Engineer: The target is GOLD domain-containing protein from Rhabditina, possibly just one domain of it, and the starting binder is a nanobody.
Target sequence: EIADRLSAKRDPIHSSKYWTPDDLAPAVSNLTRVNIPAGRKMNISFVLKSTSPAHFVINRYGNRTYGMSILYSSSQDPSIDTSEMVDWSPFFEYPSMPTVDRMRERAPGPGVYRVVFHNETAWIRSLDVCYRVVFEDDNG
Starting nanobody sequence: QVQLQESGGGLVQAGGSLRLSCAASGSIASFVTVGWYRQAPGKQREFVAISNKSNSNYAGSVKGRFTISRDNAKNTVYLQMNSLEPEDTAVYYCNVDLGFPYYWGQGTQVTVSA

Here is the predicted structure of the unmutated complex.
Amino acid sequence: EIADRLSAKRDPIHSSKYWTPDDLAPAVSNLTRVNIPAGRKMNISFVLKSTSPAHFVINRYGNRTYGMSILYSSSQDPSIDTSEMVDWSPFFEYPSMPTVDRMRERAPGPGVYRVVFHNETAWIRSLDVCYRVVFEDDNG
Amino acid sequence: QVQLQESGGGLVQAGGSLRLSCAASGSIASFVTVGWYRQAPGKQREFVAISNKSNSNYAGSVKGRFTISRDNAKNTVYLQMNSLEPEDTAVYYCNVDLGFPYYWGQGTQVTVSA
């Protein structure tokens, strides 16, 4: 499988001296997989319609260092031009963690949330990223 | 080869401050990326803060209240936590990236009482 091939290039290192396992993390196989060619980036948009307080939650995994940013707009149009969106979670190059990495953000409100995975600086190698986005409702 | 030890956790009242430290020992190399994560009981470990040589990024729930920093001469990473809330209660873990592989600390408990 694609995940097996990519993980075989560089296995994650785990040590009980340096790491406490997270048994609650989802398996990488349970996430949506995308391949981003060298020199490219990928946009994935999610629409939140509810006005109730919520959190944007992303579980993510890259087979190597990967760039990610998240943009937001209160527009309900998922085709909104990126130039009209606000840089909500700024670009950062995240390391490949030994388990799925969870990032939880207070959602600013209904609208379009656009996750951008970046591989623009790669000359040759494509980038595999796995992700799952959920809006967790705080209505409790 | 590299061992991380977190310290500075404890019990604090809401509104208080704590400074977490993460000291690296063993074969010393320049840190590429350093980070902090936290895990509350019964919940998945979640991102708190990350820093490379140029920039830092934070989870939105802690932005403006927490500051990640490093002292490369001491091989130590810090997390300054201000205006603490009960929802910040968790075990806090540091991690470092030495270009591959990644290393994790063993965690320090932070408990914020109302």
Residues are numbered straight along each chain, not by an antibody scheme. Where does the nanobody sit?

Analyst: On a face built largely from two target strands, one around Phe92 to Tyr94 and one from Asp101 to Arg106, with loops around Asp22 and Pro95 beside them. Much of the contact comes from the nanobody's framework. Binder Gln44 hydrogen-bonds target Asn59, binder Glu46 forms a salt bridge with target Arg102, and binder Phe47 packs on target Tyr94 and Met103. From CDR2, binder Ile50, Asn52 and Asn57 all reach target Phe92. From CDR3, binder Tyr102 packs on target Pro95. Both the structures and the binding outcomes are computed, the outcomes being judged from the modelled interfaces; nothing here is measured.

Engineer: Trial 1 makes the mutation N57D in CDR2, an acid in place of an amide of similar size. How does it compare with the parent?

Analyst: Predicted affinity decreases sharply, so the parent stays as it is. Binder Asn57 packs on target Pro90 and Phe92 and hydrogen-bonds target Tyr94. With Asp57 the model finds no placement it can trust, so there are no new contacts to read. Since the size hardly changes, the added negative charge is the likely problem.

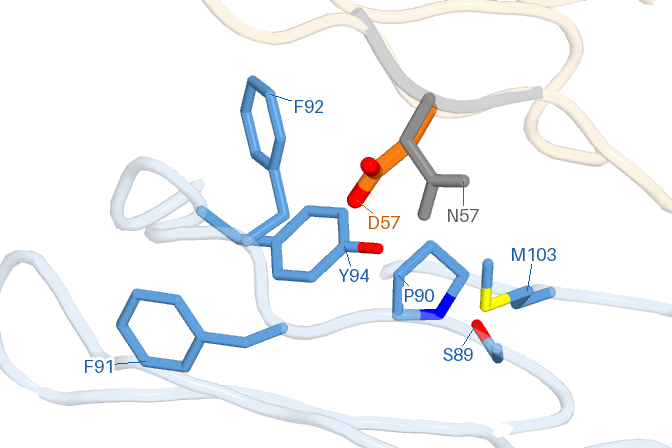
N57D laid onto the earlier design's pose, with the old side chain gray, the new one orange and target residues Ser89, Pro90, Phe91, Phe92, Tyr94 and Met103 blue. Each close-up shows one of several predicted models, with close polar atoms joined by dashes; the description keeps to bonds found in a majority of the models.

Engineer: Trial 2 stays at that position with N57W, a large aromatic. What happens?

Analyst: This mutation is predicted to be very harmful, and it is dropped. The parent's Asn57 makes the same contacts as before, to target Pro90, Phe92 and Tyr94, and again the modelled complex loses its dependable arrangement. Tryptophan could in principle suit an aromatic neighbor such as Phe92, but it is far bulkier than asparagine, and there is probably no room for it.

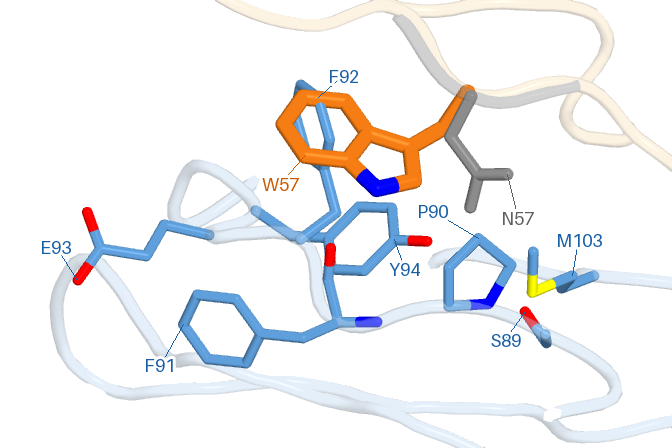
N57W laid onto the earlier design's pose, near target residues Ser89, Pro90, Phe91, Phe92, Glu93, Tyr94 and Met103.

Engineer: Trial 3 moves to CDR3 with P101G. Does swapping proline for glycine matter?

Analyst: The modelled interface improves, and P101G is carried forward, so the parent now has Gly101. Neither Pro101 nor Gly101 holds a steady contact with the target, so the contacts don't explain the gain.

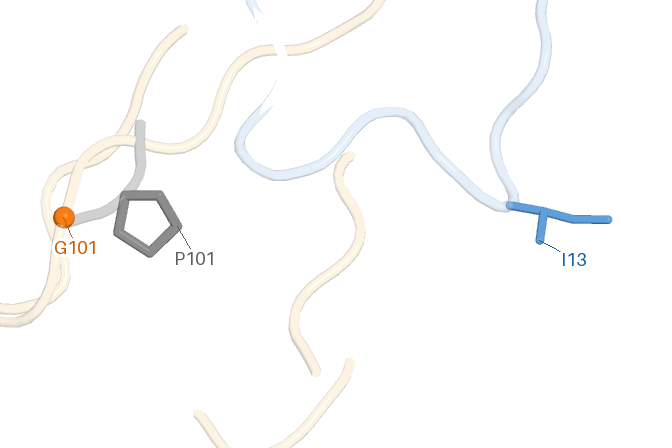
P101G in CDR3, with target residue Ile13 drawn.

Engineer: Trial 4 tests I50F, one hydrophobic side chain for a larger, aromatic one in CDR2. Where does that land?

Analyst: Far below the parent in predicted affinity, so Ile50 stays. Binder Ile50 packs on target Phe92 and Tyr94, and with Phe50 no reliable pose remains. Both side chains are greasy, so polarity isn't the issue; the extra size of phenylalanine more likely is.

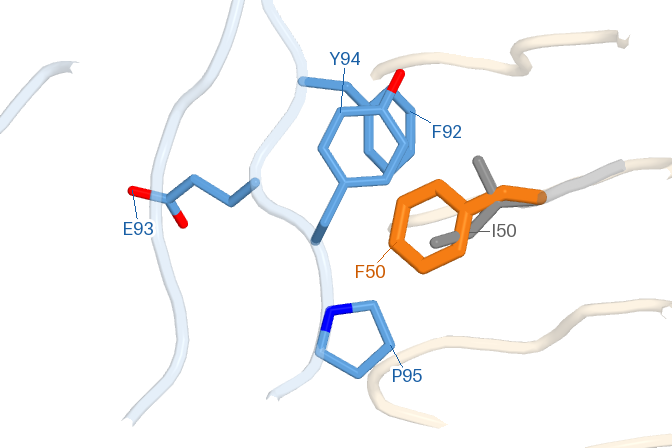
I50F laid onto the earlier design's pose, near target residues Phe92, Glu93, Tyr94 and Pro95.

Engineer: Trial 5 is Y102F in CDR3, which removes only a hydroxyl. What does it do?

Analyst: It is predicted to be harmless, with no real change from the parent, and it isn't adopted. In the current parent, binder Tyr102 hydrogen-bonds target Thr65 and packs on target Pro95. Phe102 gives up the hydrogen bond, keeps Pro95, and adds packing on target Arg10 and Ser96. The new packing may make up for the lost polar contact.

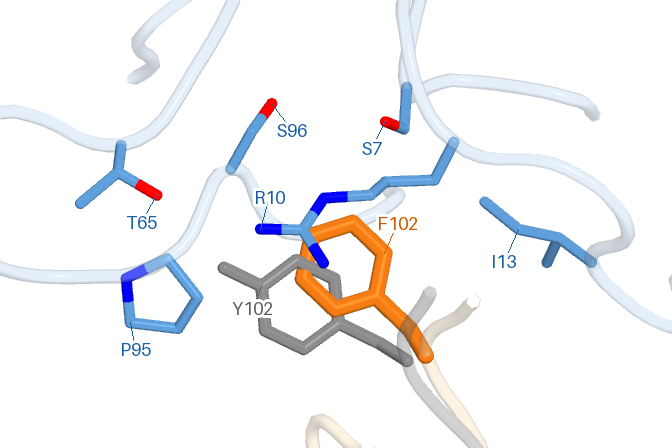
Y102F, with target residues Ser7, Arg10, Ile13, Thr65, Pro95 and Ser96 drawn.

Engineer: Trial 6 puts a smaller, non-aromatic side chain there, Y102V. Any difference?

Analyst: Predicted affinity holds about level, and the parent keeps Tyr102. Val102 loses both the hydrogen bond to target Thr65 and the packing on Pro95, and rests on target Pro12 instead. Taken with Y102F, this suggests that neither the aromatic ring nor that hydrogen bond is essential here.

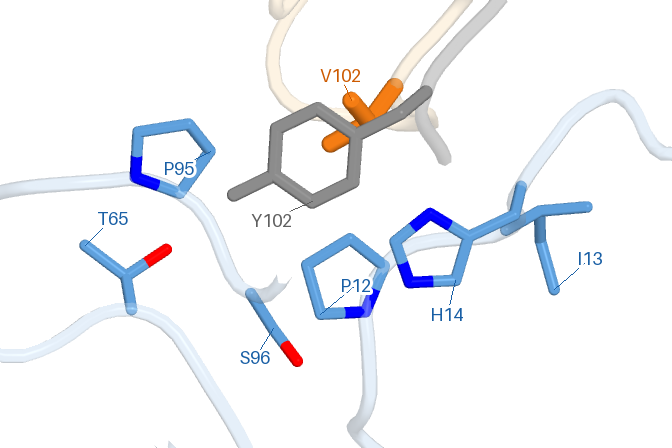
Y102V, with target residues Pro12, Ile13, His14, Thr65, Pro95 and Ser96 drawn.

Engineer: Trial 7 combines three CDR2 mutations: N52S, S56T and N57V. How does the set do?

Analyst: The modelled interface deteriorates badly, and all three are discarded. Binder Ser52 still packs on target Phe92, as Asn52 does. Position 56 has only a marginal contact with Phe92 to begin with, and Thr56 has no steady one. Asn57 trades its packing on Pro90 and its hydrogen bond to Tyr94 for packing on Phe92 as Val57. The binder also shifts, and Tyr102 loses its hydrogen bond to Thr65. The loss of a polar group at position 57 may contribute, but the trial can't separate the three mutations.

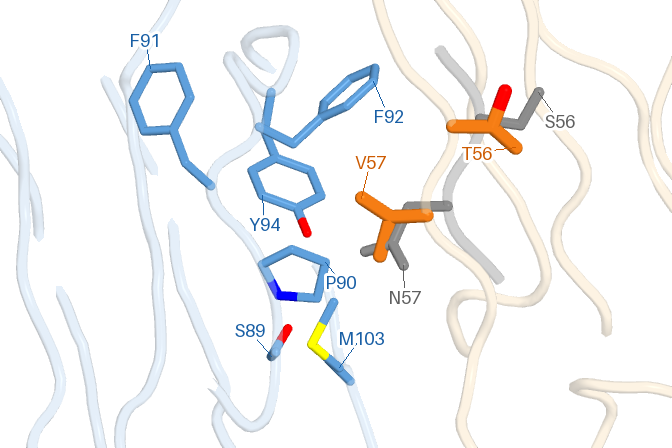
N57V and S56T, near target residues Ser89, Pro90, Phe91, Phe92, Tyr94 and Met103.

Engineer: Trial 8 returns to CDR3 with Y102K, bringing in a positive charge. What is the verdict?

Analyst: Very harmful, by prediction, so Tyr102 remains. Lys102 keeps the hydrogen bond to target Thr65 but drops the packing on Pro95, and the whole binder shifts. Binder Tyr37 and Asn95 pick up packing on Pro95, while binder Gln44 loses its hydrogen bond to the backbone of Val100. Extra contacts clearly don't rescue it. One plausible reason is charge, since target Arg10 lies close enough to touch a side chain at this position, as Phe102 showed.

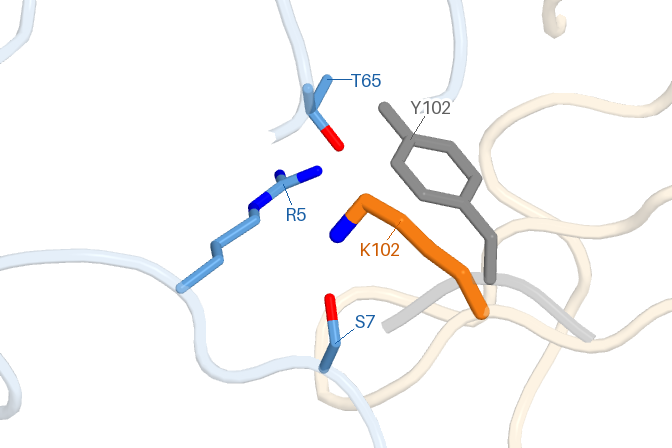
Y102K, with the old binder laid onto the new pose and target residues Arg5, Ser7 and Thr65 drawn.

Engineer: Trial 9 joins N52S and N55I in CDR2 with Y102D in CDR3. How does that combination fare?

Analyst: Its predicted affinity falls far short of the parent's, and none of the three is kept. Ser52 holds on to target Phe92, Ile55 packs more firmly on Phe92 than Asn55 does, and Asp102 keeps both the hydrogen bond to Thr65 and the packing on Pro95. But the pose shifts: binder Gln39 loses its hydrogen bond to Asp22, Gln44 its packing on Leu24, and Arg45 its hydrogen bond to the backbone of Thr20. Those framework losses may outweigh the gains, though this trial alone can't say which mutation is to blame.

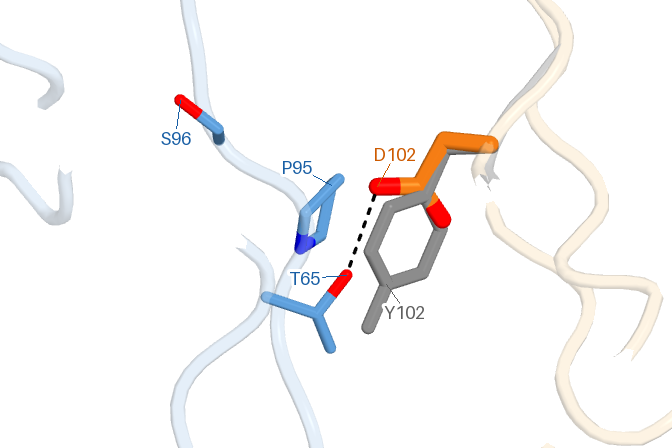
Y102D from this combination, with the old binder laid onto the new pose and target residues Thr65, Pro95 and Ser96 drawn.

Engineer: Trial 10 is N52Y, a much larger side chain in CDR2. What does the model make of it?

Analyst: Predicted affinity drops steeply, and Asn52 stays. Asn52 packs on target Phe92; with Tyr52 the model can't place the complex with any confidence. An aromatic residue facing Phe92 sounds attractive, but the added bulk is the likelier influence.

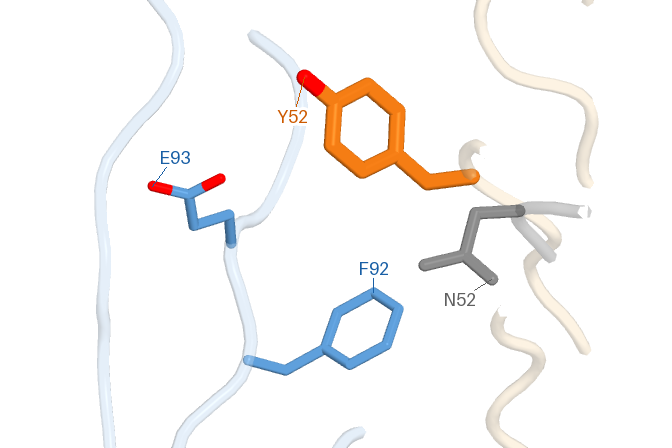
N52Y, with target residues Phe92 and Glu93 drawn.

Engineer: Trial 11 brings together I50L, A59G and Y102H. Better or worse than the parent?

Analyst: Worse, though not as drastically as several earlier trials, so the parent is unchanged. Leu50 packs on target Phe92 and Tyr94 just as Ile50 does, and position 59 keeps its faint contact with Arg104 and Glu105. The visible change is at position 102, where His102 still packs on Pro95 but swaps the hydrogen bond to Thr65 for backbone-to-backbone ones with Pro12 and His14. That may matter, but the three mutations came together and none can be singled out.

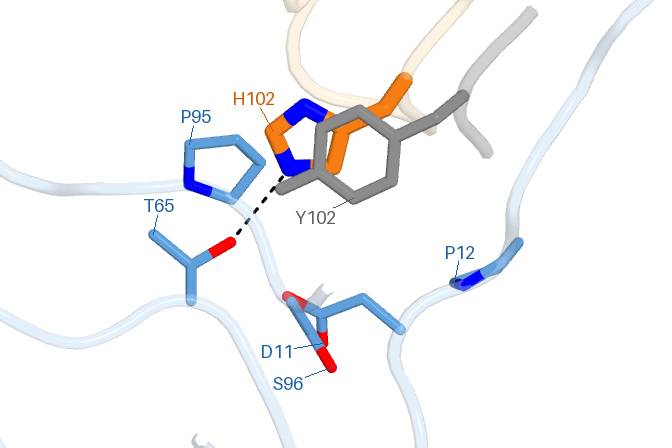
Y102H, with target residues Asp11, Pro12, Thr65, Pro95 and Ser96 drawn.

Engineer: Trial 12 takes Y102D by itself. What does it do without the CDR2 mutations?

Analyst: It is predicted to be helpful, and the parent now carries Asp102 along with Gly101. Asp102 keeps the hydrogen bond to target Thr65 and the packing on Pro95. The pose shifts, so that binder Tyr37 packs on Pro95 and Asp101 and binder Arg45 pairs backbone to backbone with Arg102, at the cost of Gln39's hydrogen bond to Asp22 and some packing by Gln44 and Asn57. A negative charge may suit the neighborhood of target Arg10, which would also fit lysine's poor showing. It also means that N52S and N55I, together, turned a helpful mutation into a losing combination in trial 9.

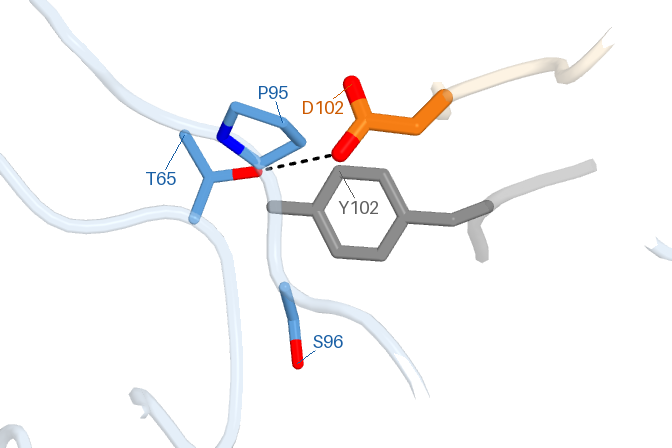
Y102D alone, with target residues Thr65, Pro95 and Ser96 drawn.

Engineer: Trial 13 tries S54V in CDR2. Does it register?

Analyst: Hardly: predicted affinity is essentially unchanged, and Ser54 is retained. Neither serine nor valine makes a steady contact with the target, which fits a neutral result.

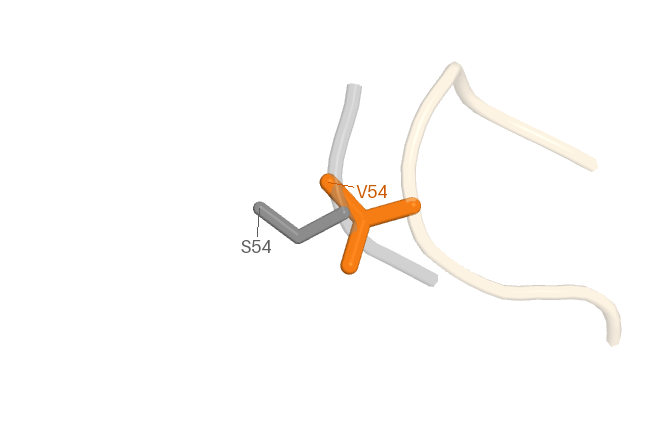
S54V in CDR2, with no target residue close enough to be drawn.

Engineer: Trial 14 goes back to the CDR2 isoleucine with I50E, an acid for a hydrophobic side chain. What follows?

Analyst: A severe predicted loss, so Ile50 stays. Its packing on target Phe92 and Tyr94 gives way to a complex with no trustworthy pose. A charged group is probably a poor partner for those two aromatic side chains.

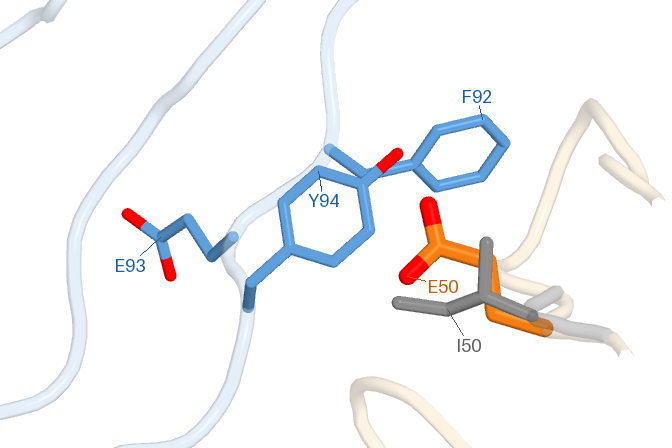
I50E laid onto the earlier design's pose, near target residues Phe92, Glu93 and Tyr94.

Engineer: Trial 15 combines S30D in CDR1, Y58S in CDR2 and L98D in CDR3. How does this set compare?

Analyst: The modelled interface improves again, and all three mutations are carried forward. The contacts don't account for it: positions 30 and 98 have no steady target contact before or after, position 58 only grazes target Glu105 either way, and Asp102 even loses its hydrogen bond to Thr65. Which of the three helps is unknown.

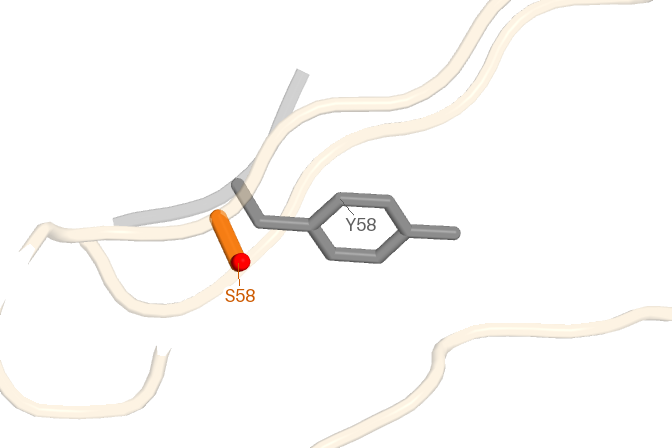
Y58S in CDR2, with no target residue close enough to be drawn.

Engineer: Which design stands as the overall best, and what holds it in place?

Analyst: The one from trial 15, with P101G, Y102D, S30D, Y58S and L98D, predicted to be far better than the start.
Final nanobody sequence: QVQLQESGGGLVQAGGSLRLSCAASGSIADFVTVGWYRQAPGKQREFVAISNKSNSNSAGSVKGRFTISRDNAKNTVYLQMNSLEPEDTAVYYCNVDDGFGDYWGQGTQVTVSA
Its modelled interface is a confident one. Binder Ile50, Asn52, Asn55 and Asn57 gather on target Phe92, and Asn57 now hydrogen-bonds Glu105. Binder Glu46 keeps its salt bridge with Arg102, and Lys63 forms one with Glu105. Binder Tyr37 and Trp104 pack around Pro95 and Met97.

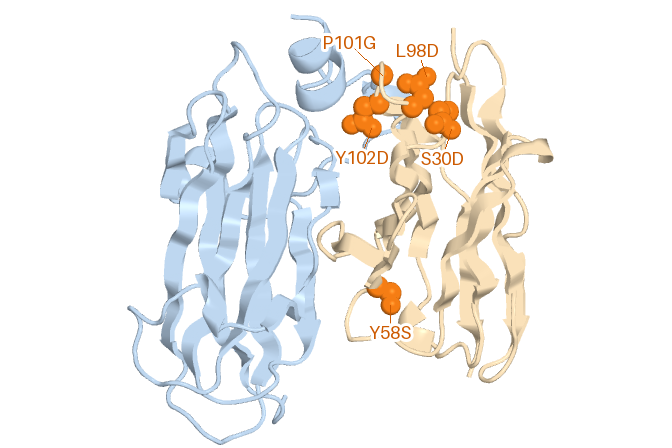
The whole final complex, target pale blue and binder pale orange, with the side chains that differ from the start as orange spheres.

Engineer: So what does this target want from a binder?

Analyst: The predictions favor a compact, hydrophobic side chain at position 50, against target Phe92 and Tyr94. Isoleucine serves; phenylalanine and glutamate fail badly, and leucine keeps the contacts but was tried only in a losing combination. Position 57 favors a neutral, polar side chain of modest size: aspartate and tryptophan each fail alone, and valine fails in company. Position 52 favors something small enough to rest on Phe92. Tyrosine is too much, while serine keeps the contact but appears only in losing sets, so asparagine is the safer choice.

Position 102 is more tolerant. Phenylalanine and valine match tyrosine, aspartate improves on it, and lysine is the one to avoid. Glycine is favored over proline at 101, for reasons the contacts don't show. The aspartates at 30 and 98 and the serine at 58 are favored only as a set.

The framework contacts, especially Glu46 with target Arg102 and Phe47 with Tyr94 and Met103, persist from start to finish. They were never varied, so their importance is an inference, but keeping them is the cautious course. Above all, the predictions warn against adding bulk or charge where CDR2 meets Phe92 and Tyr94.